Client: The target is 4a-hydroxytetrahydrobiopterin dehydratase from Alphaproteobacteria.

Target sequence: MTQATECVPCSEGTGVLDQARIEEGLESLPGWEQRDNTIFKRYAFKGFAKATQMANLVAWHSDKMGHHADISFGWGYCEVVYTSHEAGGLTENDFLCAIRLEALLD

Starting nanobody: QVQLQESGGGLVQAGGSLRLSCTTSGFTSSIEILSWFRQAPGEEREFVGRILKLASRGRYADSVKGRFTISRDNAKNTFYLQMNSLKTEDTAVYYCAAFSIEGVRQYWGQGTQVTVSS

Modelled complex:
Amino acid sequence: MTQATECVPCSEGTGVLDQARIEEGLESLPGWEQRDNTIFKRYAFKGFAKATQMANLVAWHSDKMGHHADISFGWGYCEVVYTSHEAGGLTENDFLCAIRLEALLD
Amino acid sequence: QVQLQESGGGLVQAGGSLRLSCTTSGFTSSIEILSWFRQAPGEEREFVGRILKLASRGRYADSVKGRFTISRDNAKNTFYLQMNSLKTEDTAVYYCAAFSIEGVRQYWGQGTQVTVSS
């Protein structure tokens, strides 16, 4: 049984992480990288169907968490990007979503 | 105060096994990620493996995959790194690191030395 929505709704400027916190979070999430005010991971697959399946999983996960990734995919890949648009940067929610997504794959 | 204490390091012959422990205390929120890293002299710290709070299995660097396993004993607030089929290249100081989502903080132990002799 997965938990209900774990992410807290963001408000402008609240909970935005400084660079030191972002770097600490990324140390524990191999494969996740920072790009501007986002964190992302590009998952590699053989073929198109597996990439599509990953995108659907992330979509379901996003709805479950109440915090949504930007998802792109094509033949052989799916890229997942988190940021907190309403906060104007990266927050704990972005890292929690990444962690919970990784737990689904572990 | 948050503390991580590694133990179980030592000298072991190549091909042998060793189990490291990481005892945690003082956390006010749950540990979301428990990771093991290692550092050989003159090298950068290297990711070894991790286990997520909600996962039943760990994930590992290619160099140790199939040989190392992370497990936990929640009753003892302890995580383990079981190292099998050890190689001289595994010689390093091993660190456990615990990630807490609150404040997005990673906490580190002091390290335990593992030396693999041929």

Consultant: All structures and binding outcomes here are computed predictions, not measurements.

Client: Numbering each chain sequentially, is the nanobody variant with Arg59 to Glu and Phe99 to Tyr a tighter or looser binder than the start, our reference?

Consultant: Far looser, by prediction. Binder Arg59 in CDR2 forms salt bridges with target Glu102 and Asp106, while Phe99 in CDR3 rests against target Gly25, Ser28 and Ile99. The variant has no reliable placement, so charge repulsion and a poorly accommodated hydroxyl are only possible causes.

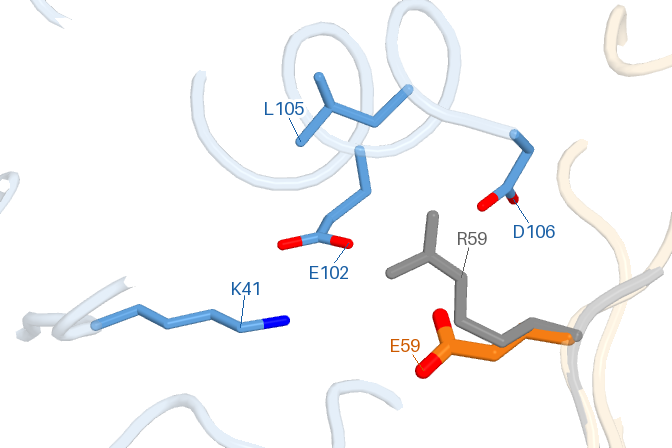
Arg59 to Glu is overlaid on the reference pose, with the old side chain gray, the new one orange, and target Lys41, Glu102, Leu105 and Asp106 blue. In every panel, a dashed line is a polar contact in that particular model; the text goes by what most predictions agree on, which may be fewer bonds.

Client: Characterise the binding outcome of Glu32 to Lys with Phe99 to His.

Consultant: Greatly impaired predicted binding. Binder Glu32 in CDR1 touches target Ile99 and pairs with target Arg100. Lysine would bring like charges together, and histidine would make position 99 more polar, though the new arrangement is uncertain.

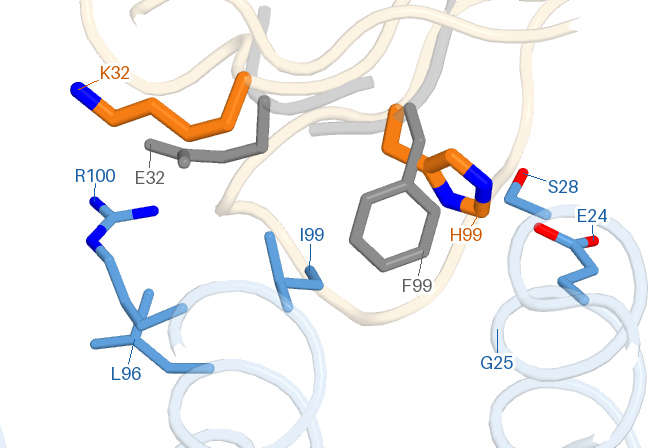
Glu32 to Lys and Phe99 to His are overlaid on the reference pose near target Ser28, Ile99 and Arg100.

Client: Would Leu52 to Val with Arg59 to Trp bind less well than the reference?

Consultant: Yes, it is predicted to bind much less well. Binder Leu52 lies against target Glu102 and Ala103. Valine may fall short of them, and bulky tryptophan cannot keep arginine's salt bridges. No dependable structure separates these effects.

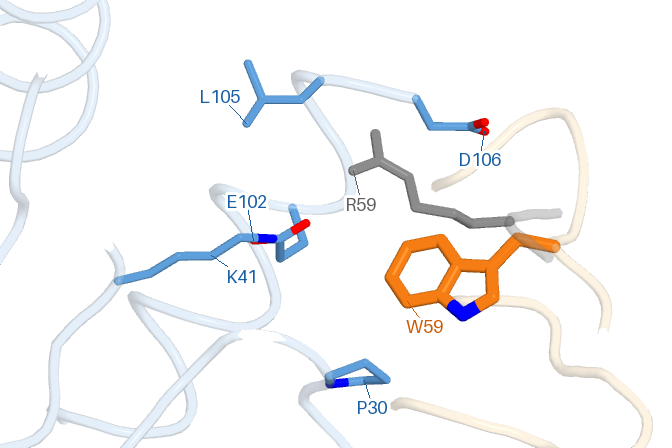
Arg59 to Trp is shown with target Pro30, Lys41, Glu102 and Asp106.

Client: Is Gly103 to His with Arg105 to Asn tighter or looser?

Consultant: Much looser in the model. The binder's Gly103 backbone hydrogen-bonds to target Glu92, and Arg105 pairs with target Glu24 while lying against the like-charged target Arg21. The variant's placement is unresolved, but losing glycine's flexibility or the salt bridge could unsettle CDR3.

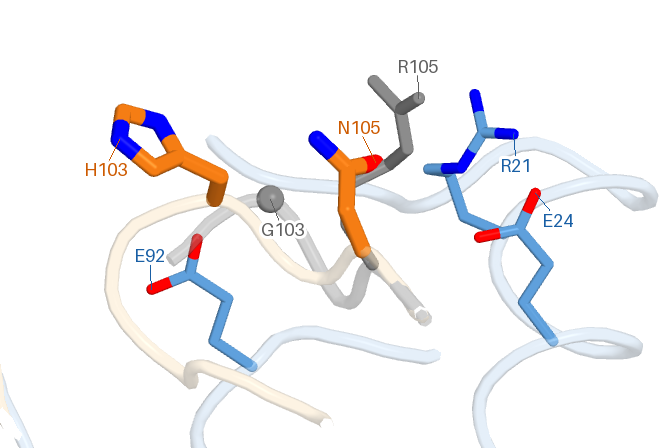
Gly103 to His and Arg105 to Asn are overlaid on the reference pose near target Arg21, Glu24 and Glu92.

Client: What is the outcome of Phe99 to Gln with Ile101 to His?

Consultant: Severely impaired binding, as computed. Binder Ile101 covers Phe95 and Leu96, a hydrophobic patch on a target helix. Both mutations put polar groups where nonpolar side chains sit, which may be why no clear binding mode emerges.

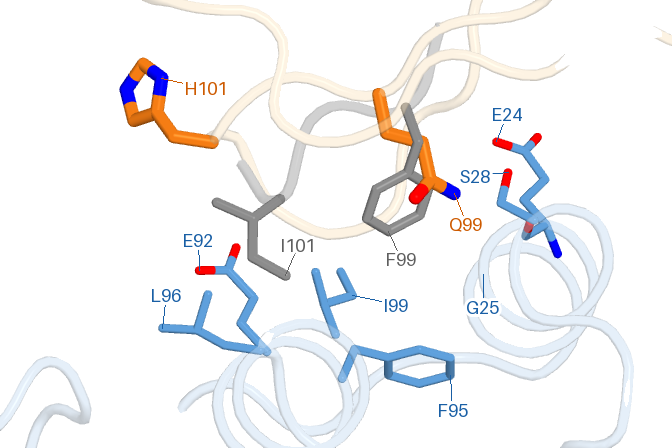
Phe99 to Gln and Ile101 to His are overlaid on the reference pose near target Gly25, Phe95 and Leu96.

Client: Would Arg50 to Val with Ala55 to Gln bind less well?

Consultant: Yes, far less well by prediction. Binder Arg50 forms salt bridges with target Glu102 and Asp106, whereas valine makes no lasting contact. Ala55 touches target Ala103 and Asp106; glutamine keeps the former and hydrogen-bonds to the backbone of target Ala103 and Leu105. These gains and others nearby apparently cannot replace the charge pairing.

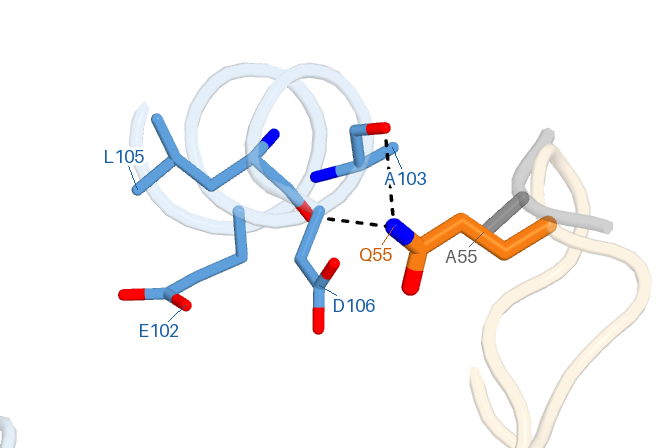
Ala55 to Gln is shown with target Glu102, Ala103, Leu105 and Asp106.

Client: Does Phe99 to Glu with Gln106 to Arg give a tighter or looser binder?

Consultant: A far looser one is expected. Binder Gln106 hydrogen-bonds to target Ser28 and, through its backbone, to target Glu24. The new contacts are uncertain, but burying a charge in place of the phenyl ring could be costly, as could fitting in the longer arginine.

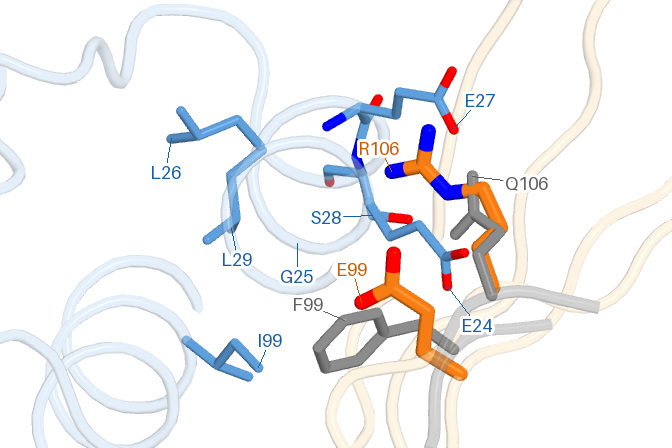
Phe99 to Glu and Gln106 to Arg are overlaid on the reference pose near target Glu24, Gly25, Glu27 and Ser28.

Client: Characterise Arg59 to Lys with Ile101 to Leu.

Consultant: Predicted binding is essentially unchanged, so the reference stays. Binder Leu101 keeps target Phe95 and Leu96 and also reaches Glu92. Lys59 loses arginine's salt bridges and remains near target Lys41, suggesting those bridges are dispensable unless the leucine compensates.

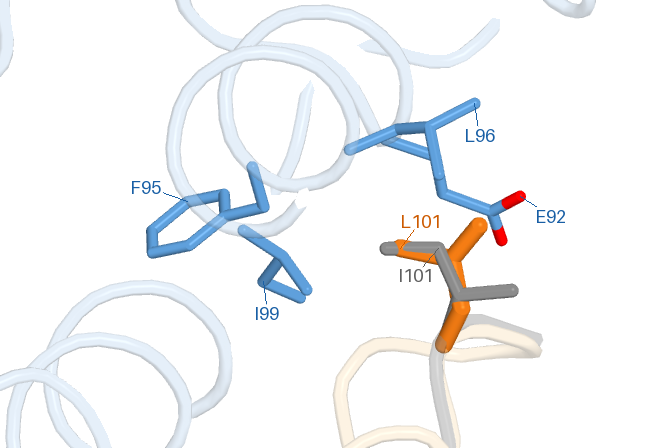
Ile101 to Leu is shown with target Glu92, Phe95, Leu96 and Ile99.

Client: Would Ile33 to Val with the binder's Glu102 to Val bind less well?

Consultant: No, it is predicted to bind better, and it becomes the reference. Binder Val33 keeps target Ser28 and Ile99 but loses Leu29, and binder Gln106 loses its bond to target Ser28. Binder residue 102 only grazes target Glu92 before and after. Removing a negative charge there might help, but the contacts do not clearly explain the gain.

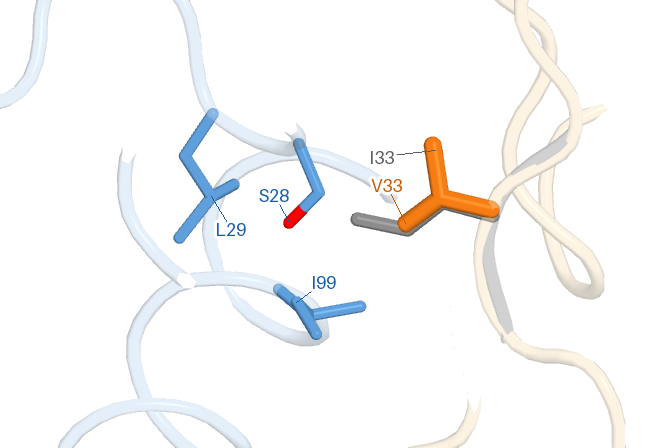
Ile33 to Val is shown with target Ser28, Leu29 and Ile99.

Client: Relative to that reference, is Val33 to Ile with Val102 to Leu tighter or looser?

Consultant: Far looser, as modelled. This restores the original isoleucine facing target Ser28 and Ile99, yet no trustworthy pose emerges. The variant differs from the start only by binder Leu102, so that position may matter more than its marginal contact suggests.

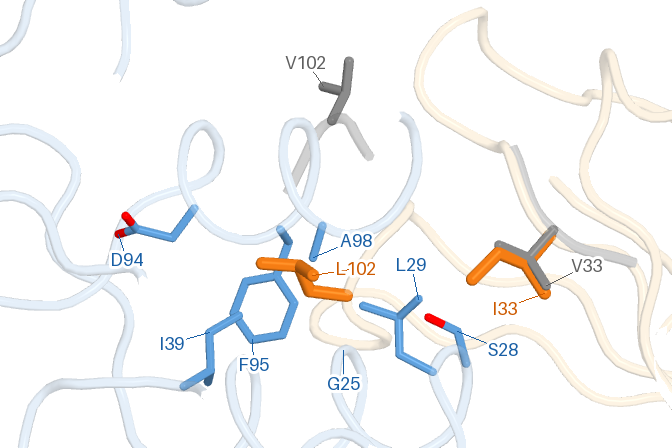
Val33 to Ile and Val102 to Leu are overlaid on the reference pose with target Ser28, Leu29 and Phe95.

Client: How does binding fare with Arg59 to Met and Arg105 to Asn?

Consultant: It is predicted to be heavily impaired. The binder gives up positive charges paired with target Glu102, Asp106 and Glu24, and its position becomes uncertain. Asn105 has now appeared in two poor variants, though never alone.

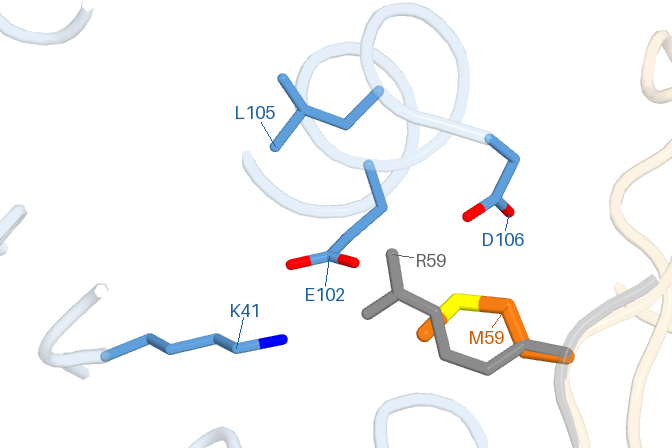
Arg59 to Met is overlaid on the reference pose near target Lys41, Glu102 and Asp106.

Client: Would Phe99 to Ser with Val102 to Lys bind less well?

Consultant: Yes, much less well in the prediction. Serine probably leaves a gap against target Gly25, Ser28 and Ile99. Lysine could in principle attract target Glu92, which valine only skims, but no reliable structure supports that pairing.

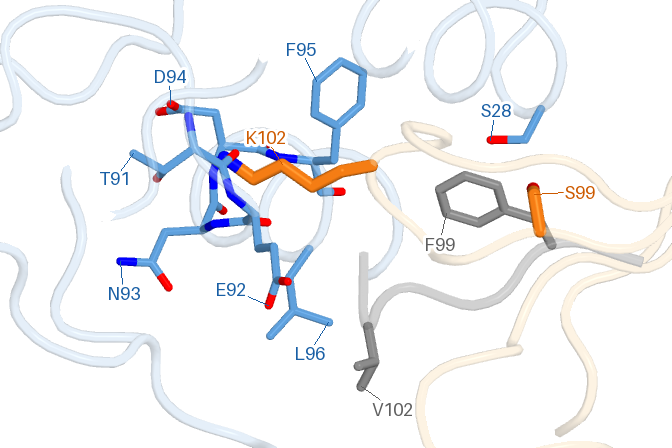
Phe99 to Ser and Val102 to Lys are overlaid on the reference pose near target Ser28, Glu92 and Phe95.

Client: Is Arg50 to Thr with Arg59 to Gly tighter or looser?

Consultant: Far looser, by computation. Both binder arginines facing target Glu102 and Asp106 are gone, and the variant finds no settled placement. As with Val50, leaving this acidic patch without Arg50 is a plausible cause.

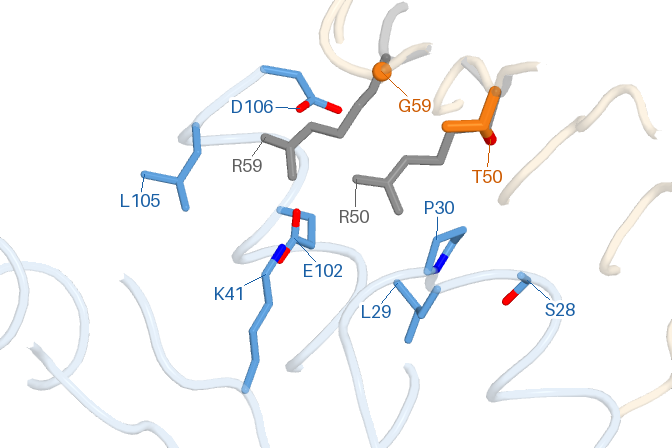
Arg50 to Thr and Arg59 to Gly are overlaid on the reference pose near target Pro30, Glu102 and Asp106.

Client: Characterise Val33 to Thr with Phe99 to Val.

Consultant: Strongly impaired predicted binding. In the reference, both binder residues meet target Ser28 and Ile99. Threonine adds polarity there, while short, beta-branched valine may fill the ring's space poorly. The variant's own contacts are unclear.

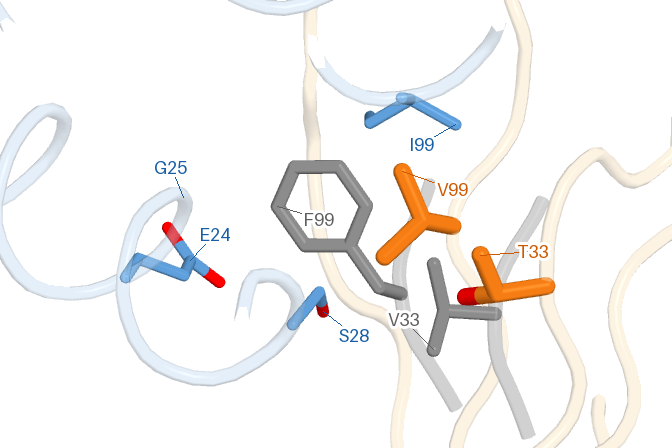
Val33 to Thr and Phe99 to Val are shown with target Gly25, Ser28 and Ile99.

Client: Would Phe99 to Asn with Val104 to Leu bind less well?

Consultant: Yes, a large loss is predicted. Binder Val104 nestles among target Leu17, Arg21, Glu92 and Phe95, with a backbone hydrogen bond to Arg21. Leucine might crowd this site, and asparagine makes position 99 polar again, but the pose is too uncertain to apportion blame.

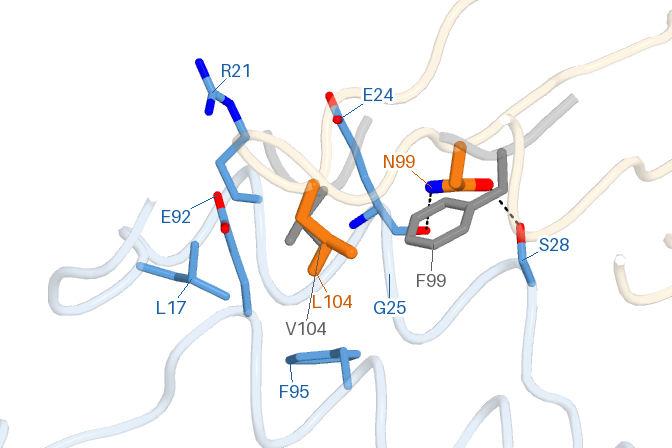
Phe99 to Asn and Val104 to Leu are shown with target Leu17, Arg21, Gly25 and Phe95.

Client: Is Arg57 to Thr with Phe99 to Leu tighter or looser?

Consultant: Tighter by prediction, and both mutations enter the reference. Binder residue 57 only brushes target Asp106 either way. Leu99 keeps target Gly25 but loses Ser28 and Ile99. Elsewhere, binder Glu32 gains target Leu96, framework Phe37 gains target Glu27, and Gln106 regains its bond to target Ser28, while Val104 loses its packing against target Arg21. Leucine may stay hydrophobic enough while letting its neighbours settle closer.

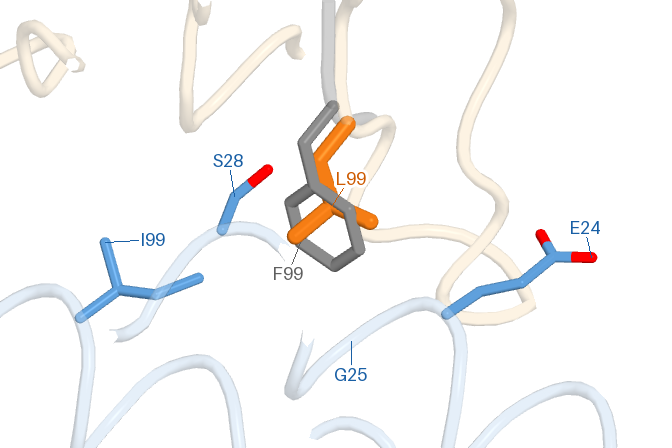
Phe99 to Leu is shown with target Glu24, Gly25, Ser28 and Ile99.

Client: What is the outcome of Ser35 to Glu with Val104 to Ile?

Consultant: Greatly impaired modelled binding, in a different pose. Binder Ser35 hydrogen-bonds to target Ser28, whereas Glu35 pairs with target Arg100. Residue 104 leaves target Leu17, Glu92 and Phe95 for target Glu102 and Ala103. The shift suggests that one or both larger side chains do not fit the original arrangement.

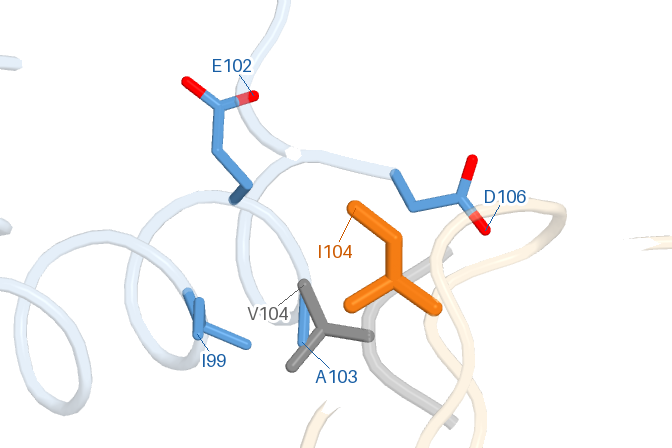
Val104 to Ile is shown near target Ile99, Glu102 and Ala103, with the old binder overlaid on the new pose.

Client: Would Thr28 to Ile with Gln106 to Leu bind less well?

Consultant: No, better binding is expected, and this becomes the reference. Binder residue 28 has no lasting target contact in either form. Leu106 gives up the hydrogen bond to target Ser28, keeps its backbone bond and packing with target Glu24, and adds Glu27, probably using the glutamates' nonpolar stems. Binder Leu99 also gains target Ser28, while Arg59 settles against target Asp106 and bonds to the backbone of target Leu105. Neither mutation's share is isolated.

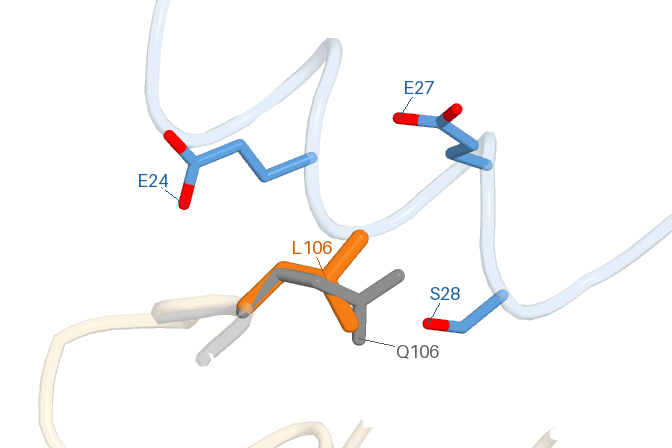
Gln106 to Leu is shown with target Glu24, Glu27 and Ser28.

Client: Is Lys53 to Leu with Arg59 to Leu tighter or looser?

Consultant: Neither; predicted affinity roughly matches the reference, which stays. Binder Lys53 sits near target Arg100, while Leu53 makes no persistent contact. Leu59 touches target Pro30 instead of bonding to target Leu105 and Asp106, and removes a positive charge near target Lys41. Reduced repulsion and new packing may offset the lost bonds.

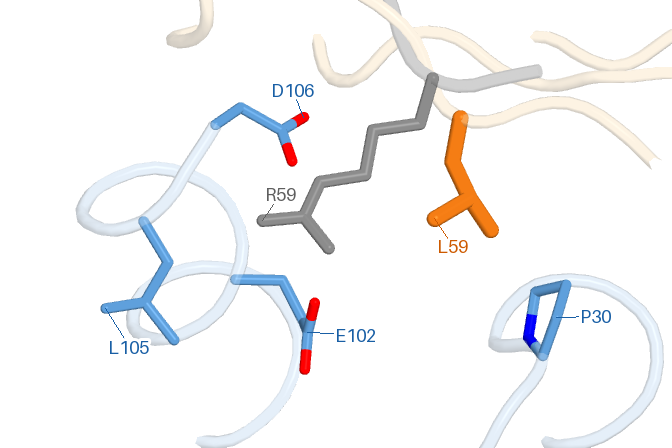
Arg59 to Leu is shown with target Pro30, Glu102, Leu105 and Asp106.

Client: Which design is best overall?

Consultant: The one carrying Thr28 to Ile, Ile33 to Val, Arg57 to Thr, Phe99 to Leu, Glu102 to Val and Gln106 to Leu. It is predicted to bind far better than the start, with a confidently modelled interface.

Its sequence: QVQLQESGGGLVQAGGSLRLSCTTSGFISSIEVLSWFRQAPGEEREFVGRILKLASTGRYADSVKGRFTISRDNAKNTFYLQMNSLKTEDTAVYYCAALSIVGVRLYWGQGTQVTVSS

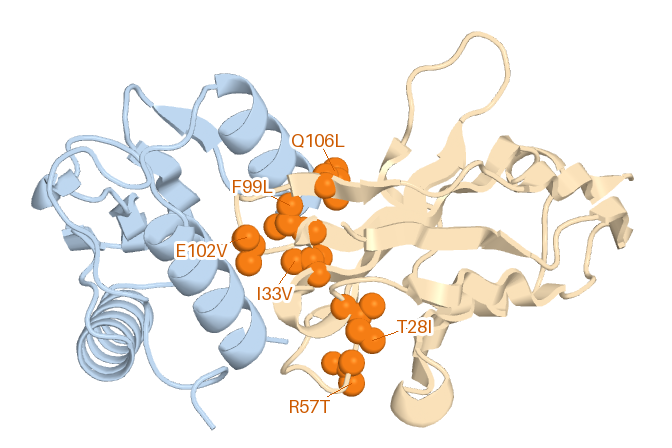
The final complex shows the target in pale blue and the binder in pale orange, with side chains that differ from the start as orange spheres.

Client: What does this target want from a binder?

Consultant: The predictions favor well-sized aliphatic side chains against its helices: binder Val33 on target Ser28 and Ile99, Leu99 on target Gly25 and Ser28, isoleucine or leucine at 101 on target Phe95 and Leu96, Val104 beside target Leu17, and Leu106 along target Glu24 and Glu27.

Around these, they favor keeping binder Arg50 opposite target Glu102 and Asp106, Glu32 opposite target Arg100, and Gly103 and Arg105 in CDR3. Binder position 59 looks more permissive, since variants with lysine or leucine there hold level.

They disfavor variants with polar, charged or small residues at binder position 99, larger ones at 35 or 104, leucine at 102, or no arginine at 50. Because the mutations come in pairs, these preferences at single positions remain inferences.